Shaping a nanobody for a CBS domain-containing protein

How can a binder bury nonpolar side chains on a surface that is also studded with charges? This site on a CBS domain-containing protein from Gammaproteobacteria mixes hydrophobic residues, exposed loop backbone, lysines, arginine and aspartate. All structures and outcomes here come from computer prediction, and real binding may differ.

Target: MRSTAVKDHISKIHLVFNPDMDVTNAINKLVELKINAAPVVNDQGDVVGLLTERDCLSAALKSGYFAESVGKVSDFMSKDVRLIEADESILHVAEQAEHERLKQYLVLDENRLIGYLGHHEILKALIVLRGAV

Starting nanobody: EVQLVESGGGLVQPGGSLRLSCAASGRTSKIKISGWFRQAPGKGRELVASIFIPVGLTYYPDSVEGRFTISRDNAKRMVYLQMNSLRAEDTAVYYCAASQDGYDFEDLDYWGQGTQVTVSS

Predicted structure:
Amino acid sequence: MRSTAVKDHISKIHLVFNPDMDVTNAINKLVELKINAAPVVNDQGDVVGLLTERDCLSAALKSGYFAESVGKVSDFMSKDVRLIEADESILHVAEQAEHERLKQYLVLDENRLIGYLGHHEILKALIVLRGAV
Amino acid sequence: EVQLVESGGGLVQPGGSLRLSCAASGRTSKIKISGWFRQAPGKGRELVASIFIPVGLTYYPDSVEGRFTISRDNAKRMVYLQMNSLRAEDTAVYYCAASQDGYDFEDLDYWGQGTQVTVSS
Repeated sequence: MRSTAVKDHISKIHLVFNPDMDVTNAINKLVELKINAAPVVNDQGDVVGLLTERDCLSAALKSGYFAESVGKVSDFMSKDVRLIEADESILHVAEQAEHERLKQYLVLDENRLIGYLGHHEILKALIVLRGAV
Repeated sequence: EVQLVESGGGLVQPGGSLRLSCAASGRTSKIKISGWFRQAPGKGRELVASIFIPVGLTYYPDSVEGRFTISRDNAKRMVYLQMNSLRAEDTAVYYCAASQDGYDFEDLDYWGQGTQVTVSS
């Protein structure tokens, strides 16, 4: 299947954080479940960021190790997360990501979060759509 | 406090379909996560479908993706699991679960009593 729709190239989400959650607890959940990123959603249902493995590494380095609380998820999360629609073209998104120096995207379908799209997902999709001959 | 009651389980042939229902009562307006779990004899309980309600996010493990669908009817306070293309390995007790303030789709606060699904000839 050679769909250009973003929804056919996303990664699944099954862990969500609150911005006020202790970042150490959030990091422990990412490690426990072997998840490399999770969206951050406030009590109003707004997506306000994304907490990634890189953000967790930054938190760990600032704390000197994960022995103590060092702040909230909102203090370390990536706020520069784009929201895109499920039916947008992956080719258009790839061009936009190159121009904006490849950002992470959260994907909506009729105002419902359905997954995320990072550089890995975009590159994989471009390879599939290009077809190796 | 939230109470959950499952129904719709039964015996079905391989390749068949079933729709499980979960009726919720009590303080249901604060539920953020609804999910379905199953437990086969001698095995641990596993998540098979969930929805994170504030943004409508659904999750399915690979073993059921494309075959199972979770849905909600908020007006009726119902959560459903549509199970298609059933296989013998889907035989289990199925539980409805929910949480008001959890963030982990695998660790939910409220549980139903379960309904048996058996897939055999």

Residues are numbered sequentially along each chain, without antibody numbering. At the start, the binder's CDR2 lies against target residues K12 to H14, V16, V41 and R112 to I114. CDR3 meets target H14, V16 to N18 and K29, while framework residues Y60, D62 and E65 engage target K12. Every swap is in the binder, and each variant is compared with its parent, the best design so far.

1. What does G56T/L57R/Y103L/F105L do? G56 makes a backbone hydrogen bond to target R112, and L57 rests on target I13, L113 and I114. Y103 bonds to target V16 through its backbone and touches F17 and N18, while F105 covers target H14 and V16. Predicted binding is weaker, with no reliable pose. Arginine at 57 may suit its hydrophobic surroundings poorly, though any of the swaps could contribute.

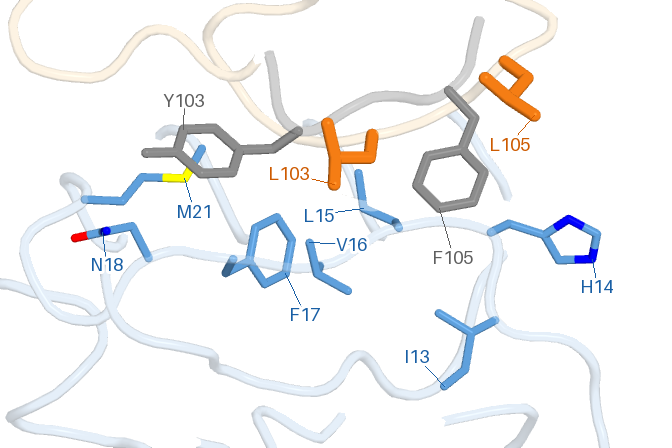
Y103L and F105L near target H14, V16 and F17, with old side chains gray, new ones orange and target residues blue. The close-ups each come from a single predicted structure, whose polar contacts are dashed; some don't hold up in repeat predictions, and the text doesn't count them.

2. How does F52L/T58I fare? F52 lies against target V16 and V41, and T58 grazes target I13 and R112. The pair is predicted to diminish binding. The docking becomes uncertain, perhaps because leucine covers less surface than the ring it replaces.

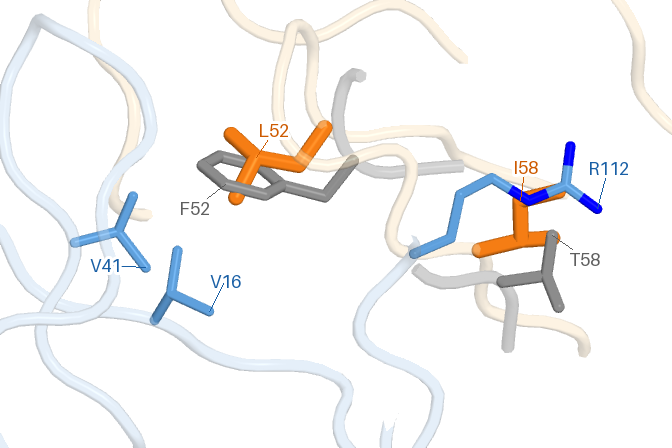
F52L and T58I with target V16, V41 and R112.

3. What about the aromatic exchanges Y59W/Y103F? Y59 leans on target K12 and H14, and Y103 on target V16 to N18. Predicted binding is weaker, and no clear pose emerges. Tryptophan's bulk or the loss of either hydroxyl could be responsible.

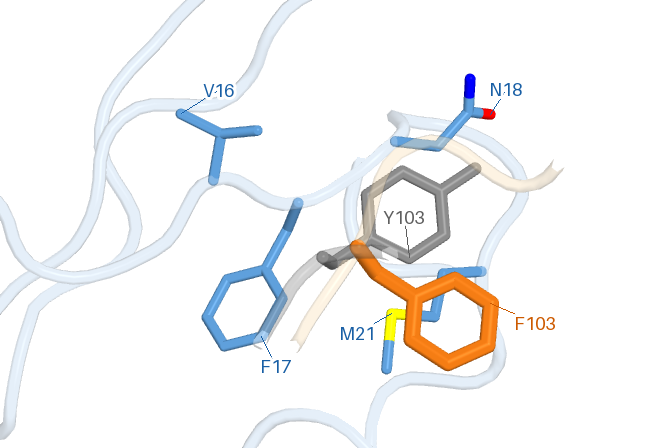
Y103F beside target V16, F17 and N18.

4. What follows from T58R/Y103A/D104Y/F105V? T58 is a marginal contact, Y103 and F105 lie along the target's H14 to N18 stretch, and D104 forms a salt bridge with target K29. Predicted binding is stronger, and this variant becomes the parent. A103 keeps the backbone bond to target V16 and contact with F17, V105 adds a backbone bond to target H14, and Y104 packs against target H14 and L33. Binder D107 takes over K29. F52 trades target V41 for H14 and L15, and V55 loses target L113. Smaller side chains plausibly let CDR3 pair more closely with the target backbone. R58 sits near target R112, a like charge that does not explain the gain.

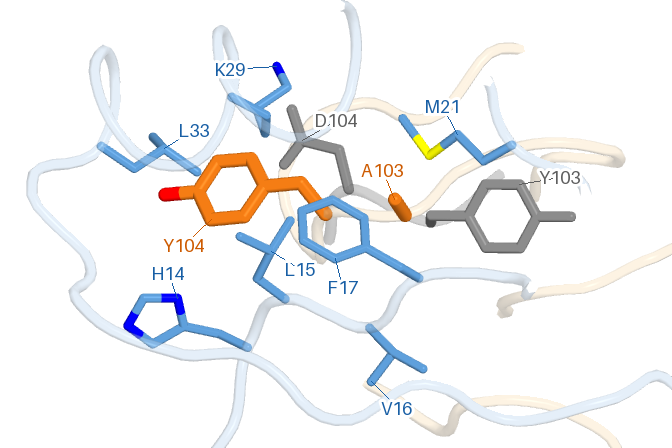
Y103A and D104Y among target H14, V16, F17, K29 and L33.

5. Where does R58G/A103V lead? R58 neighbors target R112, and A103 meets target V16 and F17. Predicted binding is much weaker, without a dependable pose. Branched valine may crowd the backbone pairing, or glycine may loosen CDR2.

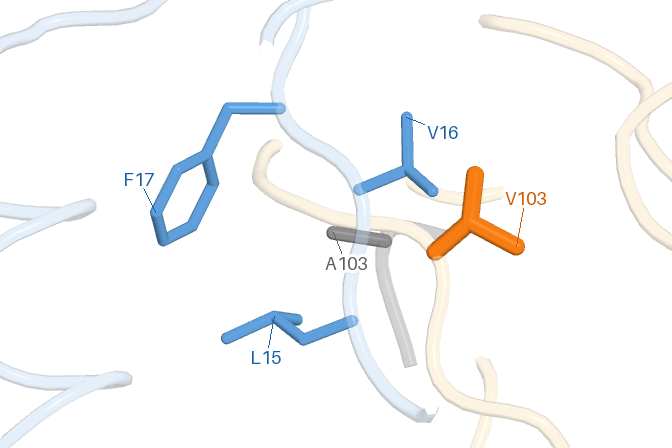
A103V next to target L15, V16 and F17.

6. What is the effect of F52Y/L57V/R58K/Y59H? F52 covers target H14 to V16, and L57 meets target I13, L113 and I114. R58 is near target R112, and Y59 contacts target K12 and H14. Although mostly conservative, these swaps are predicted to diminish binding sharply. The binder's placement is unresolved, suggesting that CDR2 depends on precise shape as well as chemical class.

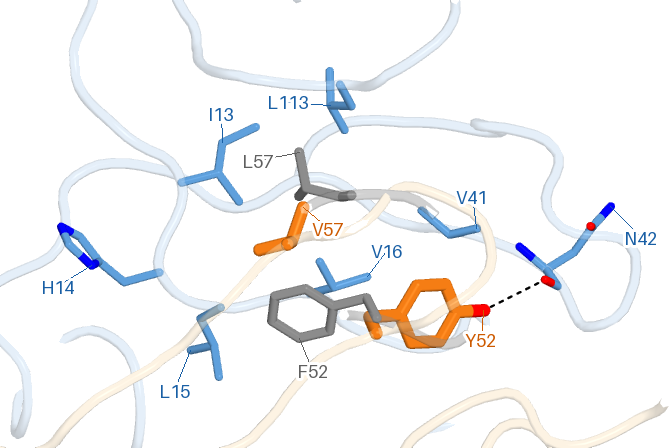
L57V and F52Y near target I13, H14, V16 and L113.

7. How does the interface respond to Y59D/D107Y? Y59 rests against target K12 and H14, while D107 pairs with target K29. Predicted binding is far weaker, and the model settles on no pose. An acid near K12 might seem attractive, but the variant gives up both an aromatic contact and an existing salt bridge.

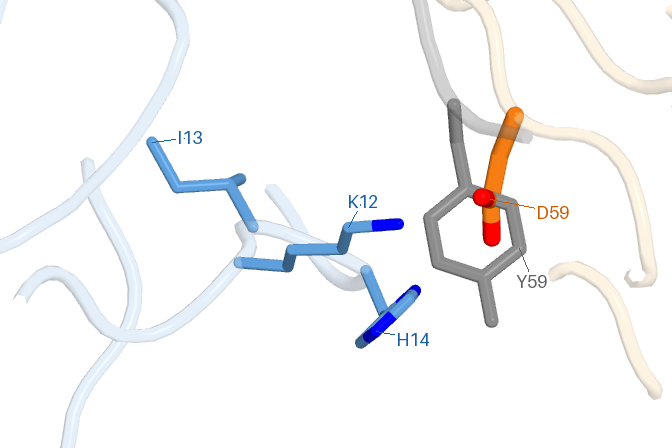
Y59D beside target K12, I13 and H14.

8. And L57V/D107Y? L57 touches target I13, L113 and I114, and D107 supplies the countercharge for target K29. Again predicted binding is much weaker, with no trustworthy docking. The shared D107Y makes the lost salt bridge a suspect, but valine's shorter reach could matter too.

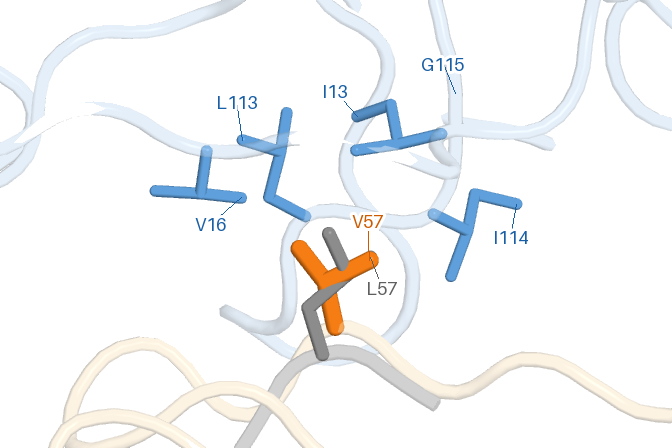
L57V facing target I13, L113 and I114.

9. What happens with L57P/A103R? L57 occupies the hydrophobic patch around target L113, and A103 lies against target V16 and F17. The swaps are predicted to diminish binding greatly, leaving the pose undefined. Proline may distort CDR2, and arginine may be hard to accommodate beside the paired backbones.

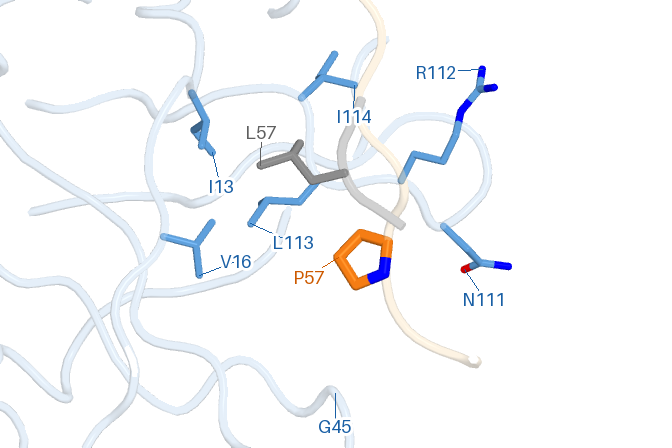
L57P near target I13, L113 and I114.

10. What comes of F52Y/G56Q/R58E/Y59P? F52 and Y59 together cover target K12 and H14 to V16. G56, which bonded to target R112 in the starting design, lies close to R58, that arginine's neighbor. Predicted binding is far weaker, and no convincing complex forms. Glutamate could complement R112, but removing a glycine and adding a proline may reshape CDR2 too much.

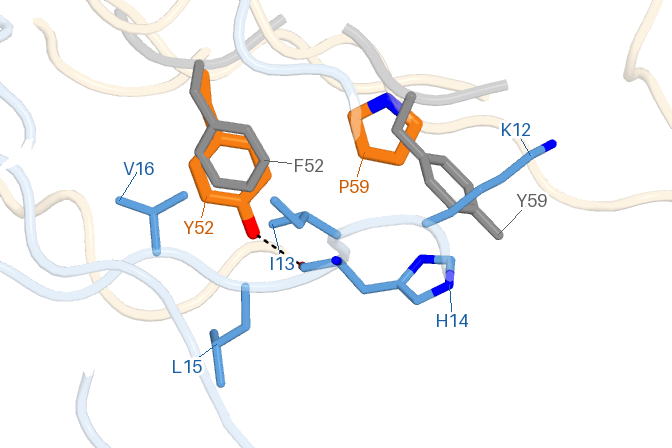
F52Y and Y59P along target K12 to V16.

11. How do the charge changes F52R/R58D play out? F52 sits on target H14 to V16, and R58 lies near target R112. Predicted binding comes out much weaker, with an uncertain pose. Any benefit from removing the like-charge pairing may be outweighed by placing arginine against nonpolar residues.

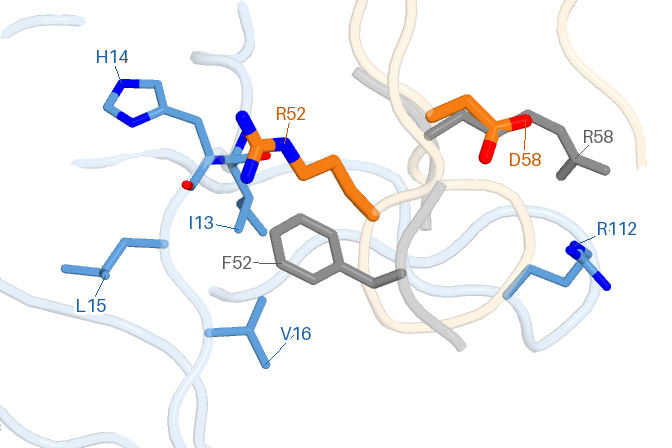
F52R and R58D, laid onto the parent's pose, with target H14, V16 and R112.

12. What does I33L/P54K change? Binder I33 has no steady target contact, and P54 rests against target D43. The pair is predicted to boost binding and joins the parent. Binder L33 still makes no lasting contact, K54 only brushes target D43 and G45, and V55 regains target L113. Replacing proline may let CDR2 settle better, and lysine may suit the nearby acid, although no salt bridge appears.

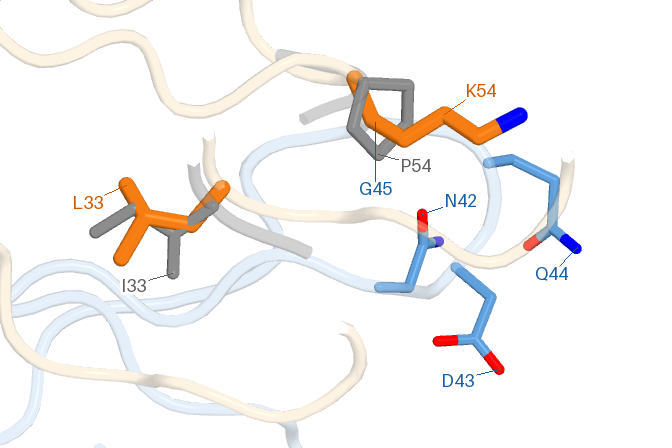
P54K and I33L, shown with target N42 to G45.

13. What is the result of K54R/V105P? K54 skims target D43 and G45, while V105 touches target H14 and bonds to its backbone. Predicted binding is far weaker, and the docking is unreliable. Proline lacks a backbone NH and restricts the chain, so it probably disrupts pairing with H14, though arginine's part is unknown.

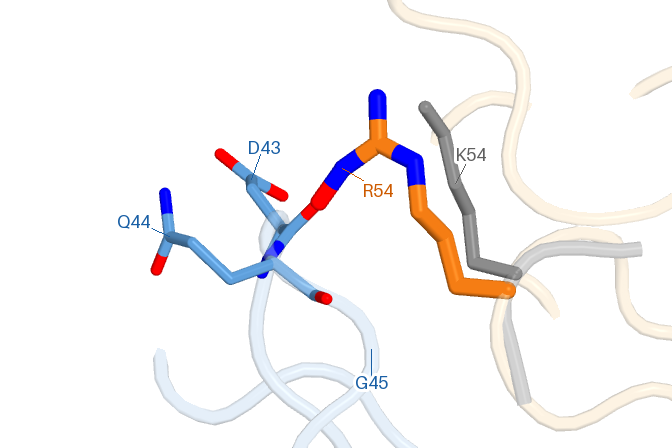
K54R beside target D43, Q44 and G45.

14. How does V55L/L57N/Y104K/V105M compare? V55 contacts target V41 and L113, and L57 contacts target I13, L113 and I114. Y104 and V105 both meet target H14, with Y104 also reaching target L33. This set is predicted to diminish binding markedly and yields no firm pose. Polar replacements at 57 and 104 likely sacrifice packing in both loops.

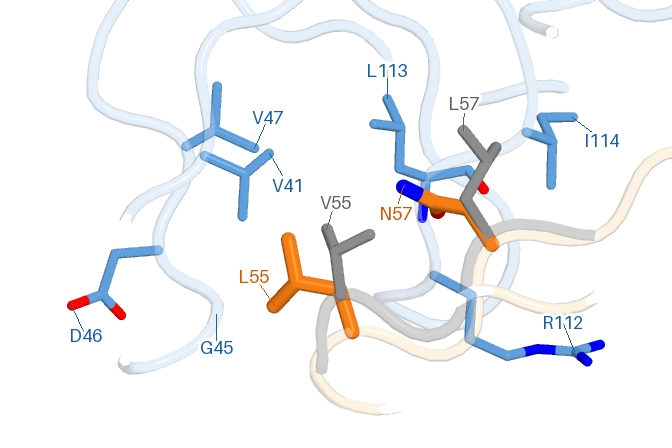
V55L and L57N, laid onto the parent's pose, with target V41, L113 and I114.

15. What does K32N/S34L bring? K32 forms a salt bridge with target D43, and S34 has no persistent target contact. Predicted binding is stronger, so both swaps are carried forward. Neither N32 nor L34 touches the target consistently, and the salt bridge is gone. The contacts do not explain the gain, which might arise within the nanobody itself.

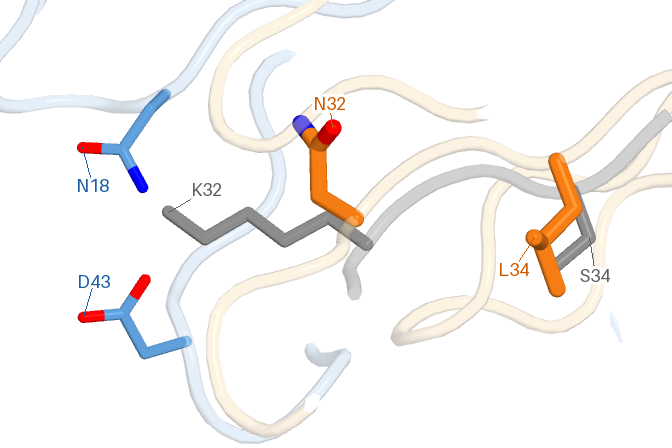
K32N and S34L, shown with target N18 and D43.

16. What do we get from F52E/Y59H? F52 covers target H14 and V16, and Y59 lies on target K12 and H14. Predicted binding is much weaker, with no settled orientation. Burying glutamate against V16 is probably costly, and histidine offers less packing surface than tyrosine.

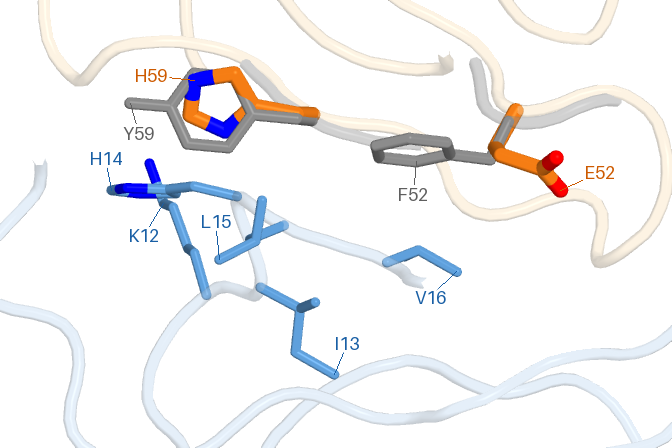
Y59H and F52E, laid onto the parent's pose, with target K12, H14 and V16.

The best design is variant 15, which carries K32N/I33L/S34L/P54K/T58R/Y103A/D104Y/F105V. Its modelled interface is confident, and its predicted binding is far stronger than that of the starting nanobody.

Best design: EVQLVESGGGLVQPGGSLRLSCAASGRTSKINLLGWFRQAPGKGRELVASIFIKVGLRYYPDSVEGRFTISRDNAKRMVYLQMNSLRAEDTAVYYCAASQDGAYVEDLDYWGQGTQVTVSS

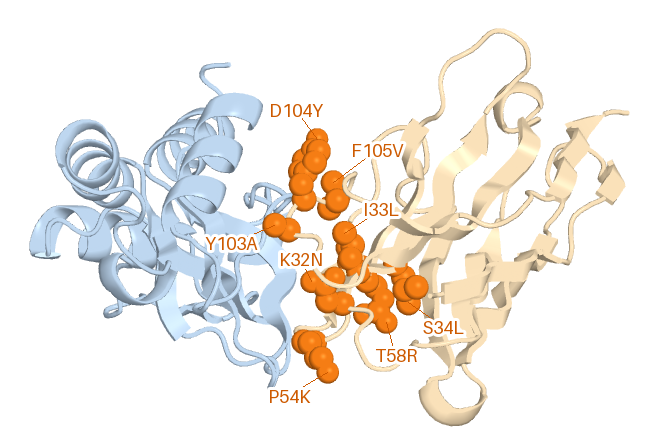
The whole final complex, with the target pale blue, the binder pale orange and side chains that differ from the start as orange spheres.

What does this target want? Because swaps always came in groups, preferences at single positions remain inferences. In CDR2, the predictions favor aromatic F52 and Y59 around target H14, with aliphatic V55 and L57 on the patch formed by target I13, V41, L113 and I114. In CDR3, they favor small A103 and V105, whose backbones pair with target V16 and H14, flanking an aromatic Y104 that reaches target L33.

The favored design also meets the target's lysines with acids: D107 for K29, and D62 and E65 for K12, which also bonds to the backbone of Y60. The binder's salt bridge to target D43 appears dispensable, and R58 is tolerated beside target R112. The predictions argue against charged or polar replacements at 52 and 57, new prolines at contact positions, enlarging A103, and removing the acid at 107.